# Substitutions in an antibody Fv modelled against the thioesterase YbgC

The antibody covers a surface of the bacterial acyl-CoA thioester hydrolase YbgC formed by a helix, a neighbouring strand, a loop and the end of the chain. All structures and binding effects described here are computed, not measured.

Target sequence: MVYHASYVAFYERARTEMLRHHHFSQQVLLAERVAFVVRKMTLEYYAPARLDDMLEVQTEITSMRGTALVFTQRIVNAENTLLNEAEVLIVCVDPLKMKPRALPKSIVAEFKQ

Starting Fv: VH: QVQLVQSGAEVKKPGSSVKVSCKASGGSSSLPSISWVRQAPGQGLEWMGWINTYNGYTNYAQKFQGRVIITADESSNTAYMELNSLKSEDTAVYYCAKPPSNSFSIGRRPPGGEFAIWGQGTMVTVSS VL: DIVLTQTPLSLPVSLGDQASISCRSSQSLLKRNANILFHWYLQKPGQSPKLLIYKASNRASGVPDRFSGSGSGTDFTLKISRVEAEDLGVYFCSQESQSGTITFGAGTKLELK

Predicted complex (target, then binder):
């Protein structure tokens, strides 16, 4: 069985890779004085994963408001069985001041549906 | 906004191949996942397959398995669809399309199938 | 493969009419990961398709509220409360299977009487 805290790492990696794939690397974000801090994370554990399972991490930005993003994320196995689901509240901060700041317009424009 | 710009119209002979390009352009351009959909004249939409550009995995409709190759070049923000062994019934407009930018997938299956952005289409005519 | 059957294939209307388009799936489209992967598109003459409704009932960005989608299982409906000239064209339903394959309905042409 996959250790329950490992799902947190899987979800974080997926969010980081999503941003990088859209050209919001850590270096780009830092240059724009943007950092993201997890404020709240809620996980639901539906079924166990085996250590050798081929897992899919699905990631969606479901809300953008003021200084905050909400990600809805899911982990499914090769049979497309839902194993885990997370809601992640992330706050945009100025990394020099460590205070909340507005989401950059470039991020809002890129991920708005 | 991201735009998908496709290569120009092509006229091909039966038995040959075609390779259509689809370039993502615009502000914070990215090529997260690309599907290919075709439409024969006067007909409906037919999904051909897609590529997850994060990991390079592809999924093809059974009808096109063995004849279609979908690839991506992240350095140029361009996806390609190659259809081999062309027949007259392959005459169609070929579209590329992408899901909304707010979705992402790590794994074999690509992100969602709601196609928010479409290319302008590429007419491919197969005639002797 | 899941077959989507649209009715009617042609829908003559006058401007201002209410219009209703049905799409029936050959298999139940049960929720997958809390989502029904069923969508509606409009293709105007000479244009690429445009997403109208995603996940059965959500309007895509910029789609007027006169468009609404509903349904579950095998039966899905798109409604237009007051048809405008810009609404004329061909409407397609689509679905994504658990294996990740996508199929479209044959289309419904909304046209003036």

Numbering is sequential along each chain rather than by an antibody scheme. In the starting model, CDR-H3 runs along the target strand, with heavy Asn102, Phe104 and Ile106 pairing backbone to backbone with target Ile61, Thr59 and Val57. The side chains of heavy Phe104 and Ile106 rest on the target helix, while heavy Arg109 and light Lys55 form salt bridges with target Glu56 and Glu60, respectively. Each variant is compared with the parent sequence, the best design up to that point.

## Heavy Pro32Leu + Ser33Gly + Arg109Gly + light Asn35Leu

Heavy Pro32Leu + Ser33Gly + Arg109Gly + light Asn35Leu is predicted to be severely damaging, and no reliable complex emerges. The two CDR-H1 residues have no stable contact in the parent, and light Asn35 only grazes target Arg74. Heavy Arg109, which engages target Glu56, Ala78 and Asn80, has the most to lose, although this variant does not isolate it.

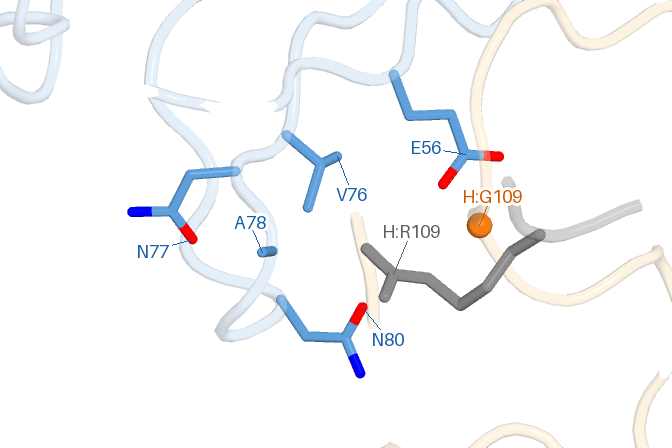
Heavy Arg109Gly near target Glu56, Ala78 and Asn80, with the old side chain in gray, the new one in orange and target residues in blue. Throughout, dashed lines are the polar contacts of just the one model drawn; a bond that most other predictions lack is treated as absent in the text.

## Heavy Pro32Leu + Ser105Phe + Ile106Thr + Gly107Tyr

With heavy Pro32Leu + Ser105Phe + Ile106Thr + Gly107Tyr, predicted binding is much weaker, and the pose becomes uncertain. Heavy Phe105 lacks the hydroxyl with which serine can bond to target Glu56, and heavy Thr106 offers less hydrocarbon to target Ala14 and Glu17. Heavy Tyr107 adds bulk where glycine skims the strand. Any of these could contribute.

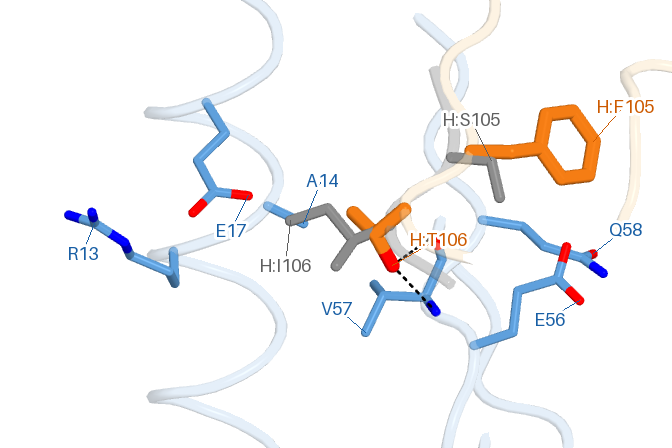
Heavy Ile106Thr and Ser105Phe beside target Ala14, Glu17, Glu56 and Val57.

## Heavy Leu31Ser

Heavy Leu31Ser alone is predicted to be strongly deleterious, leaving no dependable pose. The leucine only brushes target His21, so the contacts do not explain the result. It may instead help shape CDR-H1.

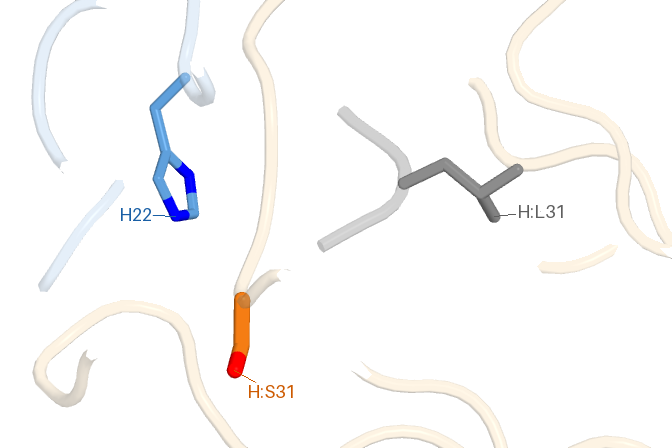
Heavy Leu31Ser near target His22, with the variant laid onto the parent's pose.

## Heavy Arg109Gly

Heavy Arg109Gly by itself makes predicted binding much weaker, with no credible placement of the Fv. In the parent, this long cationic side chain pairs with target Glu56 and hydrogen-bonds to target Asn80 and the Ala78 backbone, linking strand and loop. Glycine offers no such reach and may also loosen CDR-H3. This substitution could suffice to explain the first variant.

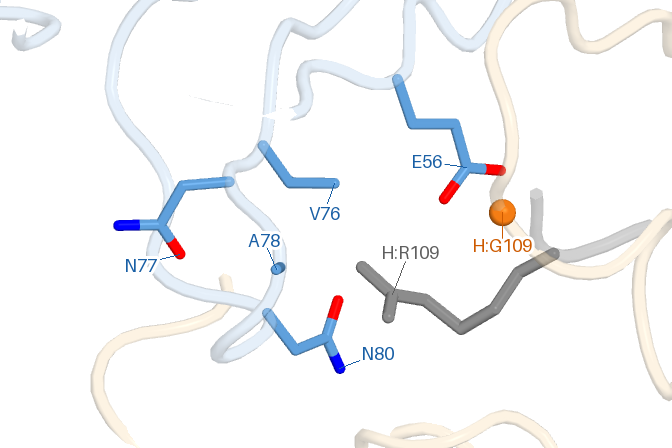
Heavy Arg109Gly with target Glu56, Val76, Asn77, Ala78 and Asn80.

## Heavy Ser105Arg

Heavy Ser105Arg is predicted to be highly damaging, and the complex cannot be modelled with confidence. The serine hydrogen-bonds to target Glu56, so arginine might seem a good match by charge. However, heavy Arg109 already pairs with that carboxylate, and a large side chain may not fit here, as the earlier phenylalanine variant also suggests.

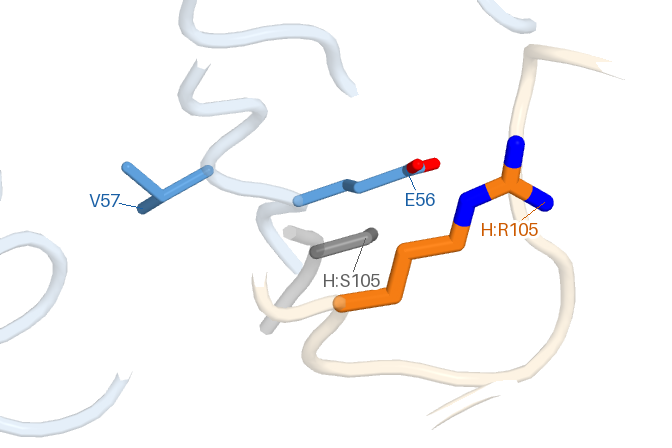
Heavy Ser105Arg beside target Glu56 and Val57, with the variant superimposed on the parent's pose.

## Heavy Tyr54Lys + Ser103Asp + Phe104Tyr + Ile106Glu

For heavy Tyr54Lys + Ser103Asp + Phe104Tyr + Ile106Glu, predicted binding is far weaker and no pose is trustworthy. Heavy Tyr54, Phe104 and Ile106 all lie against the target helix, and each becomes more polar. The new carboxylates at heavy 103 and 106 would also approach target Glu60 and Glu17. Repulsion and poorer packing are both plausible causes.

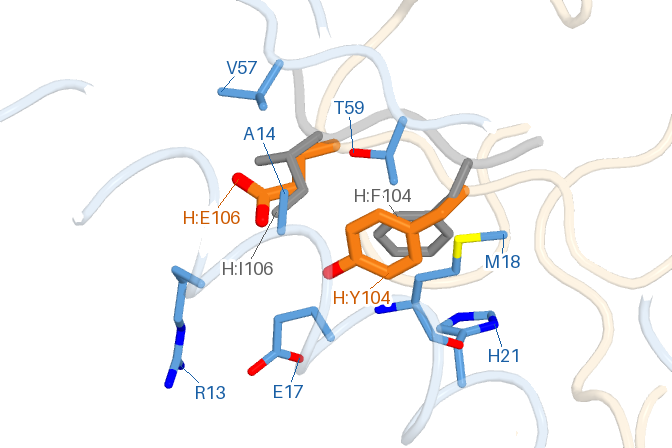
Heavy Phe104Tyr and Ile106Glu near target Ala14, Glu17, Met18 and His21, overlaid on the parent's pose.

## Heavy Ser103Leu

Heavy Ser103Leu is predicted to be strongly advantageous. Serine at this CDR-H3 position makes only glancing contact with target Met18, Thr59 and Glu60, whereas leucine packs against Glu60. A glutamate has a nonpolar stem below its charged tip, and covering it probably accounts for the gain. This variant becomes the parent sequence.

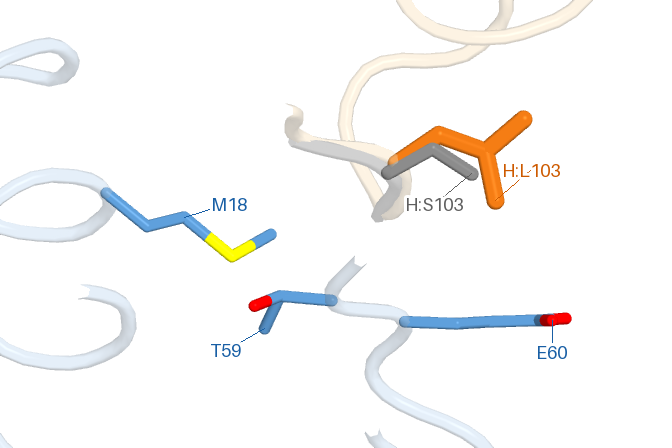
Heavy Ser103Leu with target Met18, Thr59 and Glu60.

## Heavy Ser28Asn + Ser30His + Phe104His + Arg108Ile

Heavy Ser28Asn + Ser30His + Phe104His + Arg108Ile is predicted to be very deleterious and yields no convincing complex. In the parent, heavy Ser28 and Ser30 hydrogen-bond to target Glu110 and His21, respectively, while heavy Arg108 has no lasting contact. Histidine at heavy 104 keeps a ring but is more polar, which may suit target Met18 poorly. The individual effects remain unresolved.

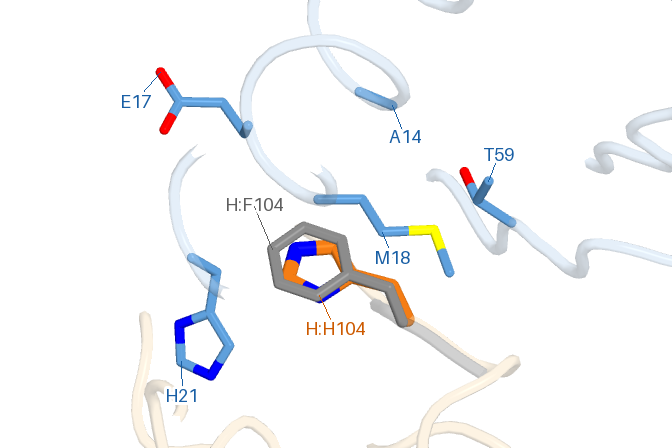
Heavy Phe104His facing target Glu17, Met18, His21 and Thr59.

## Light Asn33Gln

Light Asn33Gln is predicted to be neutral. In CDR-L1, the asparagine lightly touches target Arg74 and Leu82, and the longer glutamine rests against target Glu85. Heavy Ser30 also gains a backbone hydrogen bond to target His23. These new contacts bring no clear benefit, and the parent is retained.

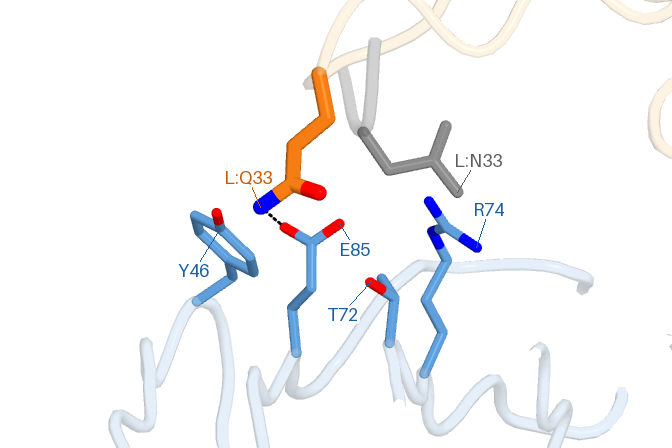
Light Asn33Gln near target Tyr46, Arg74 and Glu85, with the parent laid onto the variant's pose.

## Heavy Phe104Thr

With heavy Phe104Thr, predicted binding is much weaker and the binding mode is no longer well defined. The phenyl ring spans target Glu17, Met18 and His21 while the residue's backbone pairs with target Thr59. Threonine could in principle keep the backbone pairing, so the loss of a large hydrophobic side chain is the likelier cause.

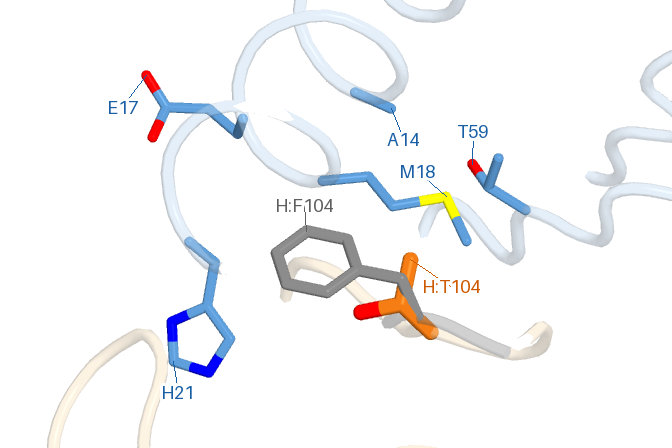
Heavy Phe104Thr with target Ala14, Glu17, Met18, His21 and Thr59.

## Heavy Ser30Gly + Ser101Gly + Asn102Arg + Phe104Leu

Heavy Ser30Gly + Ser101Gly + Asn102Arg + Phe104Leu is predicted to be severely damaging, without a reliable pose. The glycines remove hydroxyls that bond to target His21 and the Glu110 backbone. Arginine replaces a compact amide that bonds to the backbone of target Ile61, and leucine replaces the ring on the helix. No single substitution can be blamed.

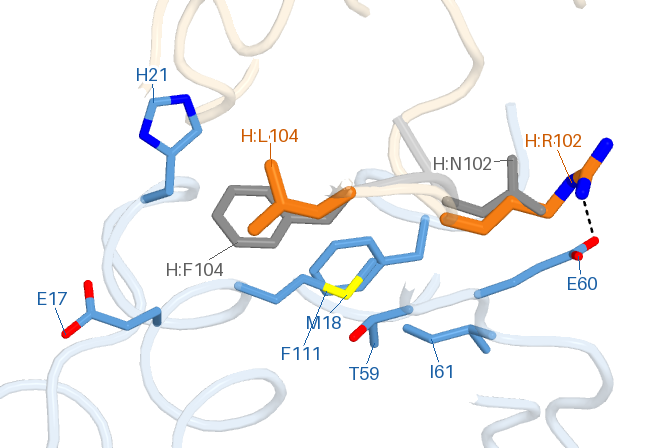
Heavy Phe104Leu and Asn102Arg near target Met18, His21, Thr59 and Ile61.

## Heavy Pro32Leu + Ser33Ala + Leu103Ala + light Gln98Ser

Heavy Pro32Leu + Ser33Ala + Leu103Ala + light Gln98Ser gives weaker predicted binding. Heavy Ala103 no longer packs against target Glu60, and heavy Tyr54 loses a hydrogen bond to target Glu17. New packing by heavy Leu32 on target His21 and His22, and by heavy Asn102 on target Gln113, does not compensate. Heavy Ala33 stays out of contact, and light Ser98 remains peripheral. The result is consistent with a need for bulk at heavy 103.

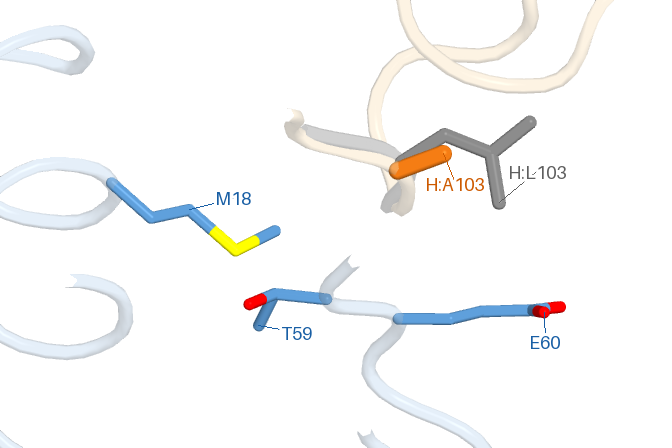
Heavy Leu103Ala beside target Met18, Thr59 and Glu60.

## Heavy Glu114Arg + light Asn33Gln + Ile36Leu + Gln98Ser

With heavy Glu114Arg + light Asn33Gln + Ile36Leu + Gln98Ser, predicted binding is stronger. Heavy Glu114 has no stable contact, whereas arginine forms a salt bridge with target Glu60. Light Leu36 packs against target Arg74, which isoleucine does not steadily reach. Light Gln33 now bonds to the backbone of target Asn80 and rests on target Leu82, while light Ser98 only skirts that loop.

Elsewhere, light Arg32 settles against target Tyr46, heavy Arg109 trades a hydrogen bond with target Asn80 for one with the Ala78 backbone, and light Lys55 approaches the like-charged target Arg74. Since light Asn33Gln alone is predicted to be neutral, the charge reversal and the new leucine are plausible contributors, but neither is isolated. All four substitutions enter the parent sequence.

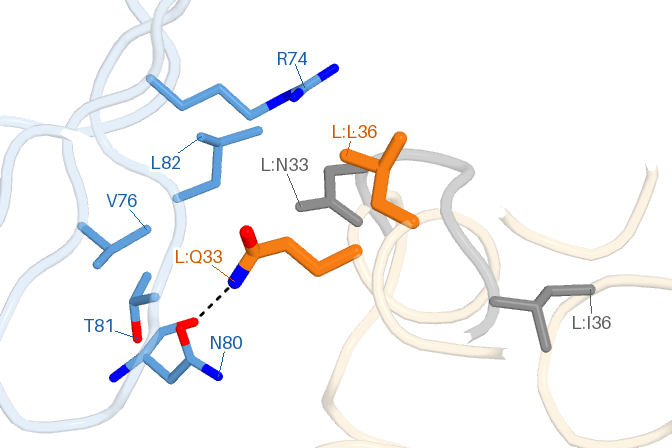
Light Asn33Gln and Ile36Leu with target Arg74, Asn80 and Leu82.

## Heavy Gly112Glu

Heavy Gly112Glu is predicted to be tolerated, with essentially no change. The glycine has no stable contact, while the glutamate forms a salt bridge with target Arg74 but lies near target Glu60, so attraction and repulsion may cancel. Light Arg32 exchanges packing on target Tyr46 for a salt bridge with target Glu85, and light Gln33 and Ser97 lose contacts with target Leu82 and Asn80. The substitution is not carried forward.

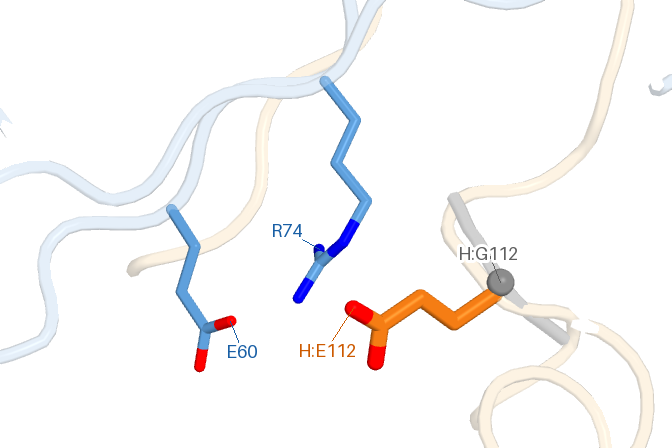
Heavy Gly112Glu with target Glu60 and Arg74.

## Heavy Ser30Pro + Pro100Ile + Phe104Leu + light Leu37Met

Heavy Ser30Pro + Pro100Ile + Phe104Leu + light Leu37Met is predicted to be strongly deleterious, and its pose is unresolved. Proline cannot donate hydrogen bonds to target His21 as heavy Ser30 can. The variant also replaces heavy Pro100, which lies against target Gln113, and the ring of heavy Phe104. Light Leu37 has only marginal contact with target Asn80. Altered loop shapes may compound the lost contacts.

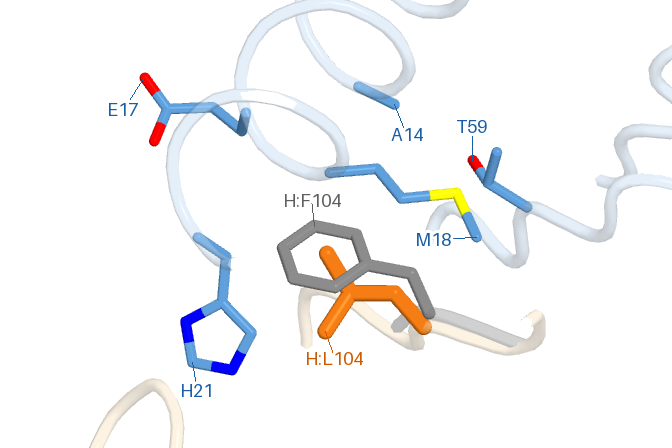
Heavy Phe104Leu facing target Glu17, Met18 and His21.

## Heavy Leu31Lys + Ser101Gly + light Ser97Arg + Ser98Pro

Predicted binding of heavy Leu31Lys + Ser101Gly + light Ser97Arg + Ser98Pro is far weaker. Heavy Gly101 loses the hydrogen bond to the target Glu110 backbone, light Arg97 loses the backbone bond to target Asn80, and heavy Tyr54 switches its hydrogen bond from target Glu17 to His22. Light Pro98 stays peripheral. Heavy Lys31 gains packing on target His22, and heavy Phe104 and light Arg32 add contacts with target Thr59 and Tyr46, but these apparently cannot offset the losses.

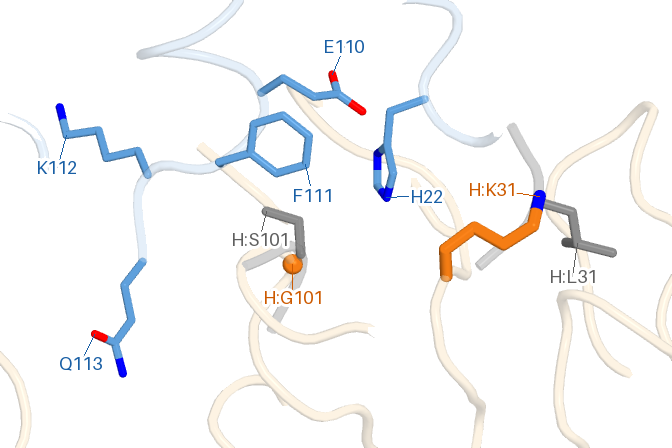
Heavy Ser101Gly and Leu31Lys near target His22, Glu110 and Phe111.

## Heavy Ser28Asn + Thr53Glu + Phe104Leu + Arg114Phe

Heavy Ser28Asn + Thr53Glu + Phe104Leu + Arg114Phe is predicted to be highly damaging. Heavy Phe114 gives up the salt bridge with target Glu60, and heavy Glu53 loses a faint contact with target His21. Heavy Asn28 still engages target Glu110 and also bonds to the His22 backbone. Light Arg32 gains polar contacts with target Tyr46 and Glu85 but nears target Arg74.

Heavy Leu104 keeps the same partners as phenylalanine, so an aromatic ring is not required for the pose, although leucine may fill the site less well. The lost salt bridge is another candidate for the decline.

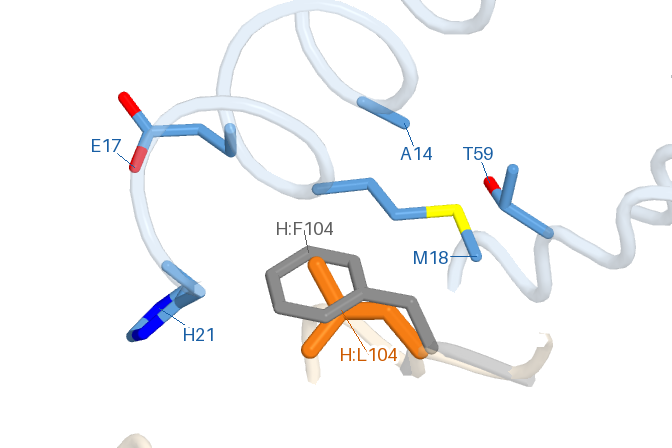
Heavy Phe104Leu with target Ala14, Glu17, Met18, His21 and Thr59.

## The resulting design

The best design carries heavy Ser103Leu + Glu114Arg + light Asn33Gln + Ile36Leu + Gln98Ser. Its interface is modelled with confidence, and its predicted binding is much stronger than that of the starting Fv.

Final Fv: VH: QVQLVQSGAEVKKPGSSVKVSCKASGGSSSLPSISWVRQAPGQGLEWMGWINTYNGYTNYAQKFQGRVIITADESSNTAYMELNSLKSEDTAVYYCAKPPSNLFSIGRRPPGGRFAIWGQGTMVTVSS VL: DIVLTQTPLSLPVSLGDQASISCRSSQSLLKRQANLLFHWYLQKPGQSPKLLIYKASNRASGVPDRFSGSGSGTDFTLKISRVEAEDLGVYFCSQESSSGTITFGAGTKLELK

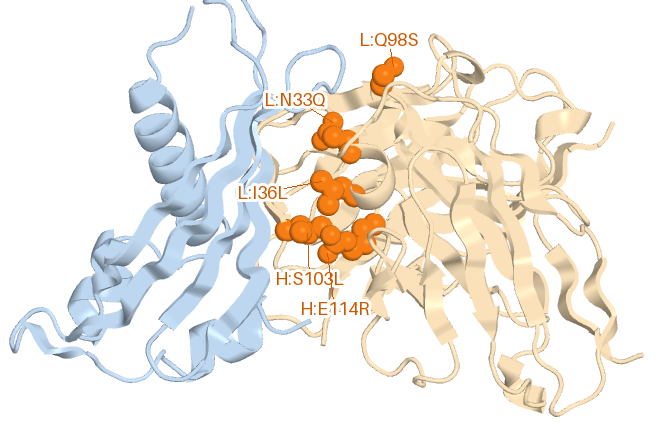
The final complex, with the target in pale blue, the Fv in pale orange and side chains that differ from the start as orange spheres.

## What the predictions favor on YbgC

The predictions favor a CDR-H3 that pairs its backbone with target Val57, Thr59 and Ile61 while laying hydrophobic side chains on the adjacent helix. Phenylalanine is preferred at heavy 104, against target Glu17, Met18 and His21. Single substitutions also support leucine at heavy 103 against target Glu60, a small serine at heavy 105 beside target Glu56, arginine at heavy 109 between strand and loop, and leucine at heavy 31 despite its slight contact.

Support is less direct, coming only from combined substitutions, for heavy Ile106 on the helix, heavy Arg114 opposite target Glu60 and light Leu36 against target Arg74. The same holds for the hydrogen bonds from heavy Ser30, Tyr54, Ser101 and Asn102, and from light Ser97.

The models argue against shrinking heavy 103, 104 or 109 and against enlarging heavy 105, even with a complementary charge. Acidic side chains near target Glu17 and Glu60 show no predicted benefit, even when, as at heavy 112, they also form a salt bridge.